The target was the late competence development protein ComFB from Ferrimonas, or a domain of it: MELDIRNYNETLVRQVVLEQGLHLELNEDQLTDLTCLALNKLPARYIRYPVDLAGYTSSTELESMITDARNAIDVALTHLKLHPRQD

The starting binder was a nanobody, numbered sequentially along the chain: QVQLVETGGGLVQPGGSLRLSCAASGFNFRLYAMGWARQVPGKGLEWVSYILLNDDPLYQSSVKGRFTISRDNAKSTVYLQMNSLKPEDTAVYYCARDDISTLSFDPLRAFDYWGQGTQVTVSS

In silico complex, binder last:
Amino acid sequence: MELDIRNYNETLVRQVVLEQGLHLELNEDQLTDLTCLALNKLPARYIRYPVDLAGYTSSTELESMITDARNAIDVALTHLKLHPRQD
Amino acid sequence: QVQLVETGGGLVQPGGSLRLSCAASGFNFRLYAMGWARQVPGKGLEWVSYILLNDDPLYQSSVKGRFTISRDNAKSTVYLQMNSLKPEDTAVYYCARDDISTLSFDPLRAFDYWGQGTQVTVSS
């Protein structure tokens, strides 16, 4: 039995990465580290199915969630500058 | 059932314009990034444009400045305004929906549902 649960903050973090062009500046390891750091600073937003989310998210709430994701990305970028990956 | 239906294709002369529309249904449209891809004759599928959740557009370099993507959340519709069309823009154009929880940054791998396409032909 597999549970079909999604974290909508993955979508929002990806939105910010694309918005800021970070996917063109960072390699895969850096993007992975960035994404983990950002997701761990966001409150969990688990959904069972995309249509279930439809009834609960307003345009204003979505804007606020994107803003929170931008802030999480900013913090994560600062952390990566202070603790560069050691290969 | 997720459905994406493209309209607005046709035959146009070089330098002309077309506006593509994509009517979406079966999901909460405003929660998804959307995009356009095209199948060029004799070539593979290529990404054309994204429209992000906050309506920020992204474009492939070959169409930037000529194409404009937009969305109307009230009508659940994505648009692609294509200006200054060239013969190399001839393709089947597909509307596509971004996966809700993808971590892929490869544009074509991020799309989970596709329309059936609309033909755009740019020829004298």
């Amino acid at each position: 039995m597999e549970l079909d649960i999604r974290n909508y903050n993955e979508t929002l973090v990806r939105q910010v990465v694309l918005e800021q062009g970070l996917h063109l500046e960072l390699n895969e390891d850096q993007l992975t580290d960035l994404t983990c750091l950002a997701l761990n600073k966001l409150p969990a937003r688990y959904i069972r199915y995309p249509v279930d989310l439809a009834g609960y998210t307003s345009s204003t709430e979505l804007e606020s969630m994107i803003t929170d994701a931008r802030n999480a990305i900013d913090v994560a970028l600062t952390h990566l500058k202070l603790h560069p990956r050691q290969d | 059932q997720v459905q994406l239906v493209e309209t607005g294709g046709g035959l146009v002369q070089p330098g002309g314009s077309l506006r593509l529309s994509c009517a979406a249904s079966g999901f909460n449209f405003r929660l998804y990034a959307m995009g356009w891809a095209r199948q060029v004759p004799g070539k593979g599928l290529e990404w054309v444009s994204y429209i992000l959740l906050n309506d920020d557009p992204l474009y492939q370099s070959s169409v930037k400045g000529r194409f404009t993507i937009s969305r109307d959340n009230a009508k659940s519709t994505v648009y692609l305004q294509m200006n200054s069309l060239k013969p190399e823009d001839t393709a089947v154009y597909y509307c596509a929906r971004d996966d809700i929880s993808t971590l892929s940054f490869d544009p074509l791998r991020a799309f989970d549902y596709w329309g059936q396409g609309t033909q755009v032909t740019v020829s004298s």

All structures and effects described here were computed, not measured, with each design judged at its predicted interface.

The binder bearing L31G/L103G was predicted to engage the target far less tightly than the starting design. In CDR1, Leu31 had lain against target Tyr8, Leu53 and Leu62, while Leu103 in CDR3 had met target Glu10 and Thr35. With glycines there, no reliable binding arrangement emerged. Lost nonpolar surface and looser loops were plausible causes, though neither swap could be blamed individually. The starting design remained the template, the best design so far.

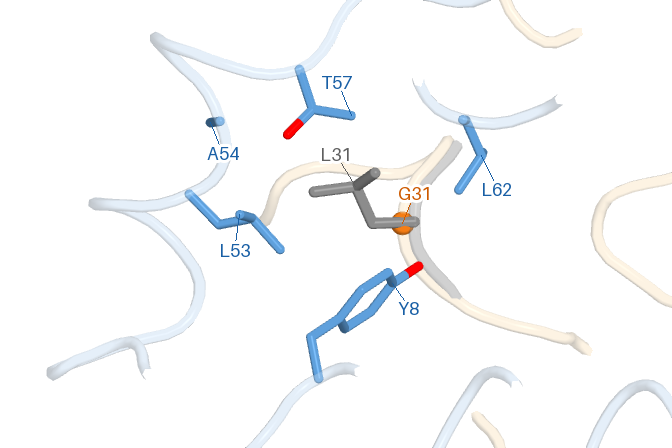
L31G laid onto the earlier pose near target Tyr8, Leu53 and Leu62, with the old side chain gray, the new one orange and target residues blue. In every panel, a dashed line is a polar contact in that particular model; only those that persist from model to model count as bonds in the text.

The next candidate, T102D, worsened modelled binding. Thr102 in CDR3 had rested against target Arg14, whereas aspartate hardly reached it, and binder Asn54 lost its hydrogen bond to target Glu19. An opposite charge nearby was apparently no substitute for a close fit, and threonine stayed.

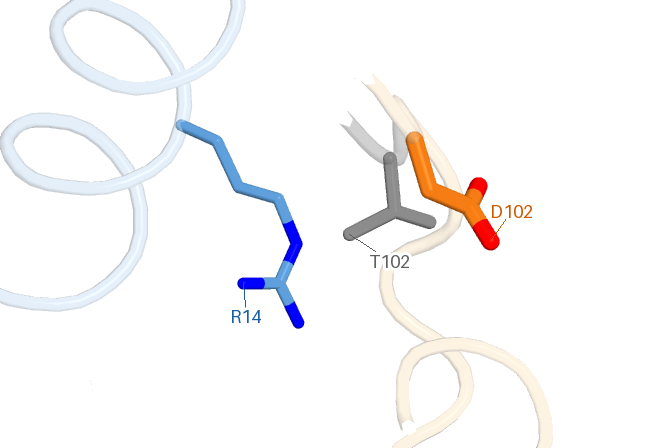
T102D beside target Arg14.

Predicted affinity for F105Y was compromised. Either ring at this CDR3 position lay among target Arg14, Val17, Leu18, His23 and Leu31. The added hydroxyl may have suited this largely nonpolar patch poorly, although contacts also shifted elsewhere, including loss of the hydrogen bond from binder Asn54 to target Gln15. Phenylalanine was retained.

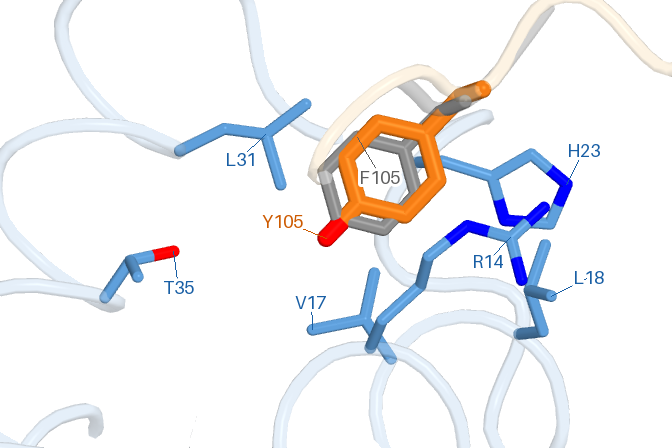
F105Y among target Arg14, Val17, Leu18, His23 and Leu31.

When S101K was introduced, the computed verdict for binding was severe impairment. Ser101 in CDR3 had touched target Arg6 and hydrogen-bonded to target Glu10, but the lysine candidate could not be placed with confidence and was dropped. A long, positive side chain may have been both crowded and repelled beside the arginine.

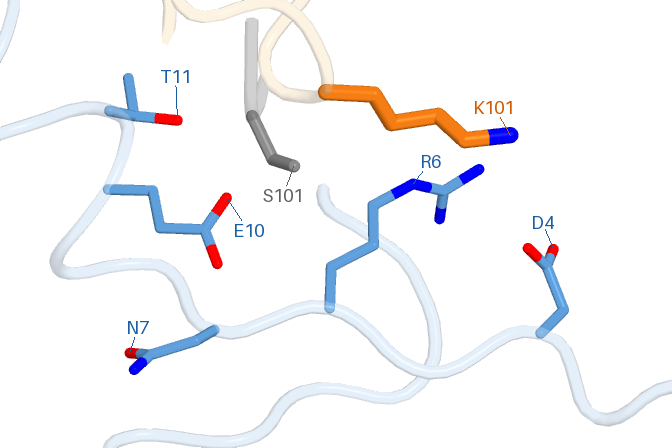
S101K near target Asp4, Arg6 and Glu10.

The binder bearing R30L/A110S was expected to hold the target more tightly than the template did. In CDR1, Arg30 had hydrogen-bonded to the backbone of target Thr57; leucine instead settled against target Ser58 and Leu62, while binder Leu31 lost touch with the latter. In CDR3, Ser110 hydrogen-bonded to target Arg14, which alanine had only grazed. Either the nonpolar packing or the new polar bond could have supplied the gain. This candidate became the template.

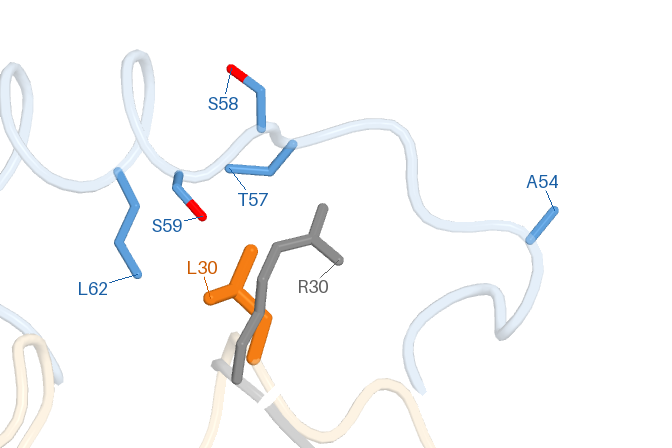
R30L beside target Thr57, Ser58 and Leu62.

The swap L53I, in CDR2, worsened predicted binding. Isoleucine preserved the backbone hydrogen bond to target Gln15 and also reached target Leu62, but binder Asp99 lost its salt bridge to target Arg6. That distant loss may have outweighed the local gain, and the swap was set aside.

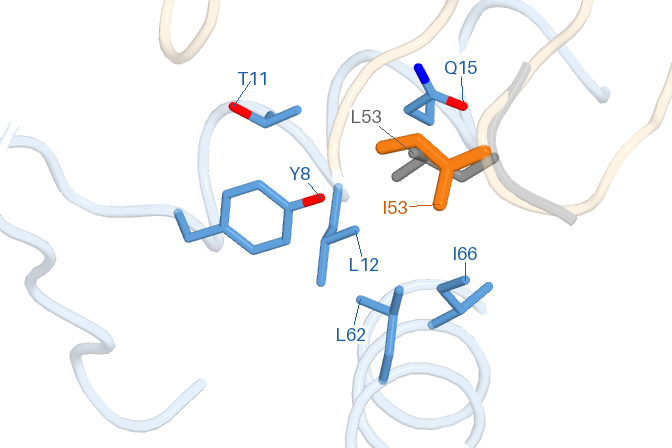
L53I near target Gln15 and Leu62.

Modelled affinity for N54S was improved. In the template, Asn54 of CDR2 had hydrogen-bonded to target Glu63 and leaned on target Ile66; serine bonded to target Glu19 instead. Binder Tyr50 gained contacts with target Gln15 and Leu18, and the backbone of binder Ile100 bonded to target Thr11, while some other contacts lapsed. The smaller side chain perhaps let the loops seat better. N54S was carried forward.

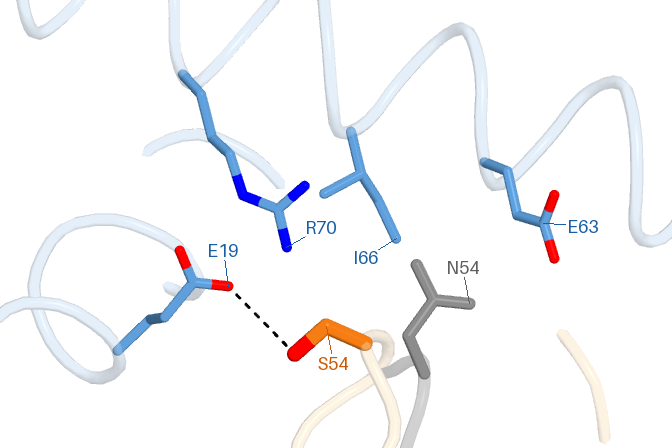
N54S among target Glu19, Glu63, Ile66 and Arg70.

With D56T introduced, the predicted verdict was essentially no change. Asp56 in CDR2 had sat close to the like charge of target Glu19, and neutral threonine rested against that residue. Meanwhile, binder Asp98 replaced binder Tyr50 as a hydrogen-bond partner of target Gln15. Removing an apparent repulsion brought no clear benefit, so aspartate stayed.

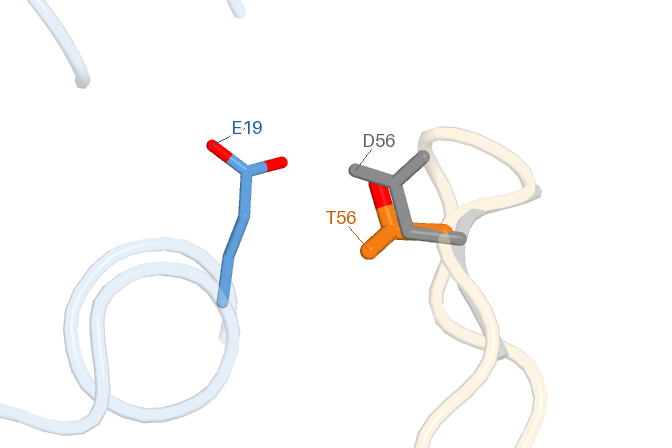
D56T beside target Glu19.

The candidate bearing L30R/I100L was computed to engage the target less tightly than the template. Restoring Arg30 exchanged packing against target Ser58 and Leu62 for glancing contact, and binder Leu31 lost its packing with target Tyr8. In CDR3, Leu100 kept isoleucine's contacts with target Tyr8, Thr11 and Tyr49 and added Val51. The contacts pointed toward position 30, but neither swap was tested alone, and neither was kept.

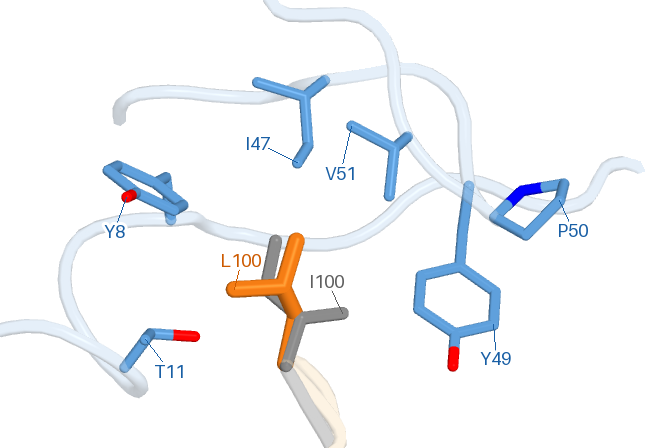
I100L among target Tyr8, Thr11, Tyr49 and Val51.

L53I, tried on the template that now carried Ser54, left modelled binding about the same. Isoleucine added packing with target Leu12 and Leu62, and binder Asp56 paired with target Arg70. Among other shifts, however, binder Ser54 lost its hydrogen bond to target Glu19. Gains and losses seemed to cancel, and the template stood.

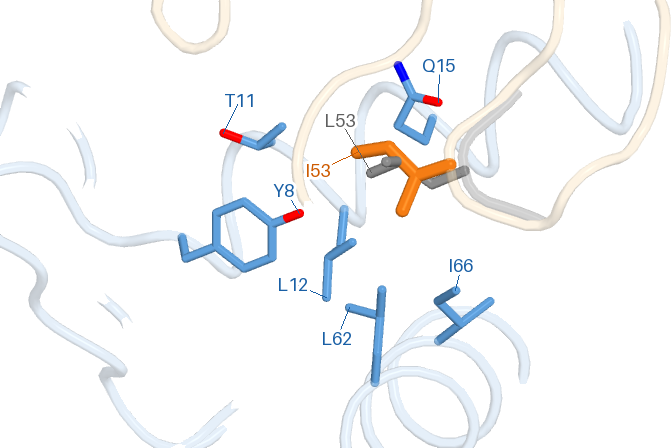
L53I near target Leu12, Gln15 and Leu62.

Computed affinity for S101Y was compromised. Serine had hydrogen-bonded to target Arg6 in this template; tyrosine still lay against that arginine but bonded to it through the backbone. Contacts gained in CDR2 did not compensate. Together with the lysine result, this suggested a preference for a small side chain, and Ser101 was retained.

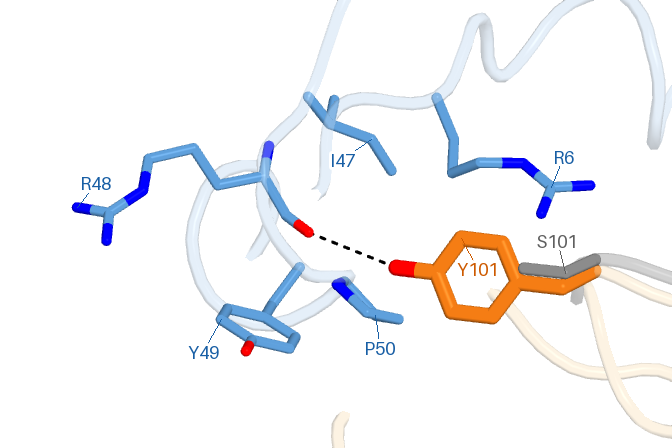
S101Y near target Arg6, Ile47 and Tyr49.

When T102S was introduced, the modelled verdict was no appreciable change. Serine, which lacks threonine's methyl group, traded packing against target Arg14 for a backbone hydrogen bond to it. The arginine also gained a bond to the backbone of binder Asp99 and lost one to binder Ser104. The network appeared merely to rearrange, and the swap was not adopted.

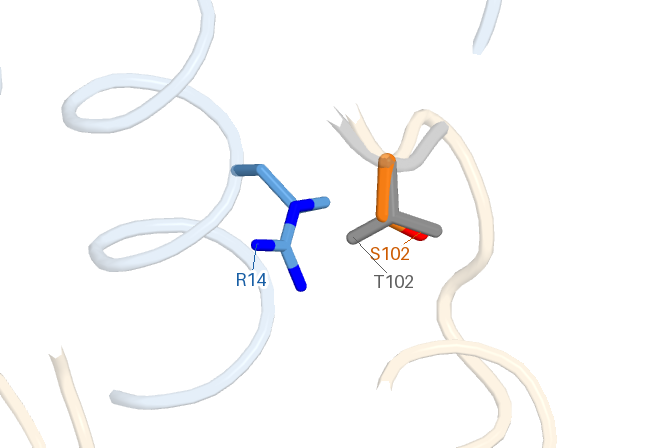
T102S beside target Arg14.

The binder bearing P107L was predicted to grip the target more tightly than the template did. Pro107 in CDR3 had made no consistent contact, whereas leucine reached target Leu18, and binder Leu52 regained packing with target Gln15. Covering more nonpolar surface probably helped, although removing proline's backbone constraint may also have contributed. This candidate became the template.

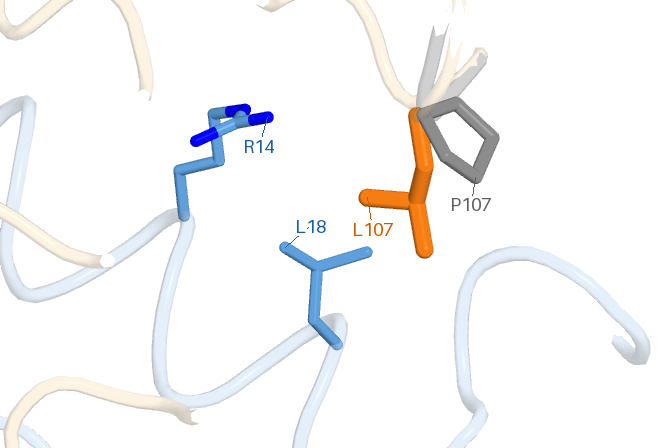
P107L near target Arg14 and Leu18.

On the new template, L53I left predicted binding much as it was. Isoleucine again reached target Leu12 and Leu62 while keeping the backbone bond to target Gln15. The contacts did not explain why the extra packing brought no gain. Leucine stayed.

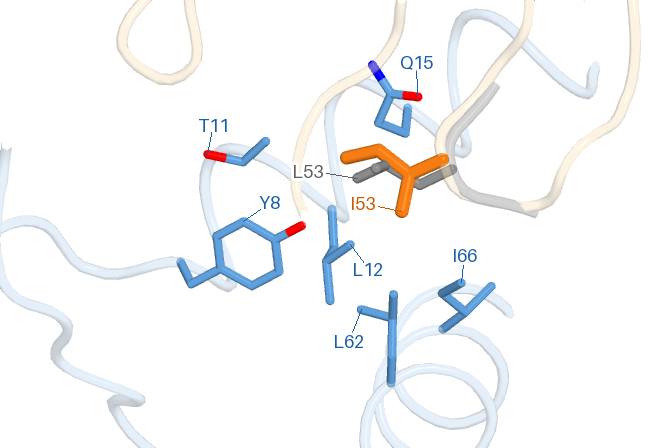
L53I among target Leu12, Gln15, Leu62 and Ile66.

Expected affinity for Y32F/L53I was essentially unaltered. In CDR1, phenylalanine met target Val51 as tyrosine had, suggesting that the hydroxyl mattered little. Ile53 again added target Leu12 and Leu62, binder Leu58 gained contact with target Leu18, and binder Ser54 lost its bond to target Glu19. Neither swap was carried forward.

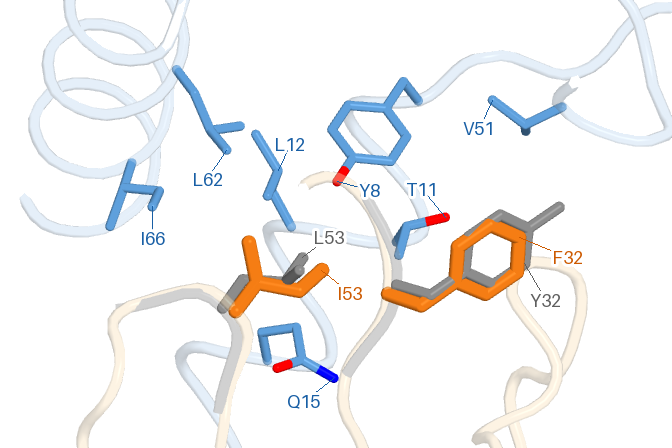
Y32F/L53I near target Leu12, Gln15, Val51 and Leu62.

When T102S was introduced alongside Leu107, the computed verdict was again little or no change. Serine only brushed target Arg14, where threonine had fitted closely, so the methyl group's packing seemed dispensable. The template was kept.

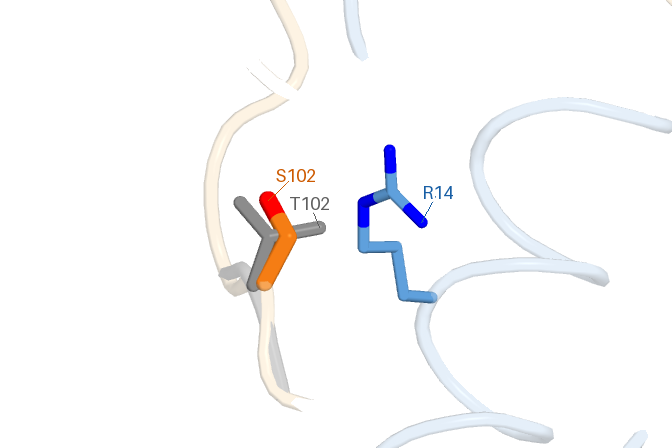
T102S next to target Arg14.

The best design overall carried R30L/N54S/P107L/A110S and was predicted to bind far better than the start, with a confidently modelled interface: QVQLVETGGGLVQPGGSLRLSCAASGFNFLLYAMGWARQVPGKGLEWVSYILLSDDPLYQSSVKGRFTISRDNAKSTVYLQMNSLKPEDTAVYYCARDDISTLSFDLLRSFDYWGQGTQVTVSS

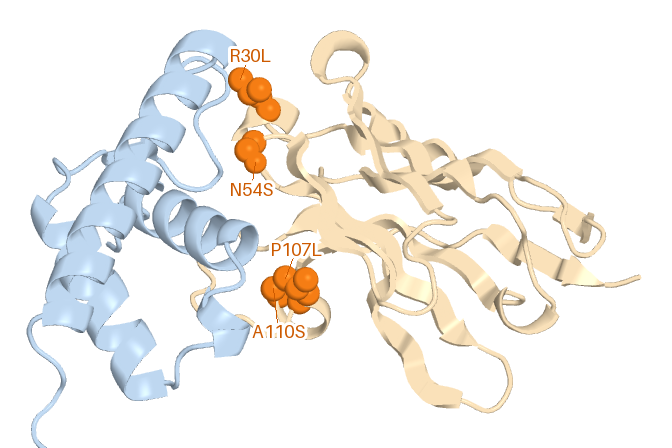
The whole final complex, with the target pale blue, the binder pale orange and side chains that differ from the start as orange spheres.

The predictions favored a binder that surrounded target Arg14 with polar partners and covered the nonpolar surface beside it. Binder Asp98 supplied a salt bridge to that arginine, Ser110 and the Ser104 backbone supplied hydrogen bonds, and a small neutral residue, threonine or serine, suited position 102. Binder Phe105 and Leu107, with Tyr50 and Leu52, covered target Leu18. Nonpolar side chains at binder positions 30, 31, 32 and 100 met the surface formed by target Tyr8, Val51 and Leu62, although the evidence for each came from paired swaps. Serine was preferred at binder position 54, facing target Glu19, and at 101, facing target Arg6.

Isoleucine at binder position 53 and threonine at 56 offered no predicted advantage, despite adding packing or removing a like charge. The changes the predictions disfavored most clearly were glycines at both 31 and 103, a long or bulky residue at 101, aspartate at 102, a ring hydroxyl at 105, and arginine at 30 combined with leucine at 100.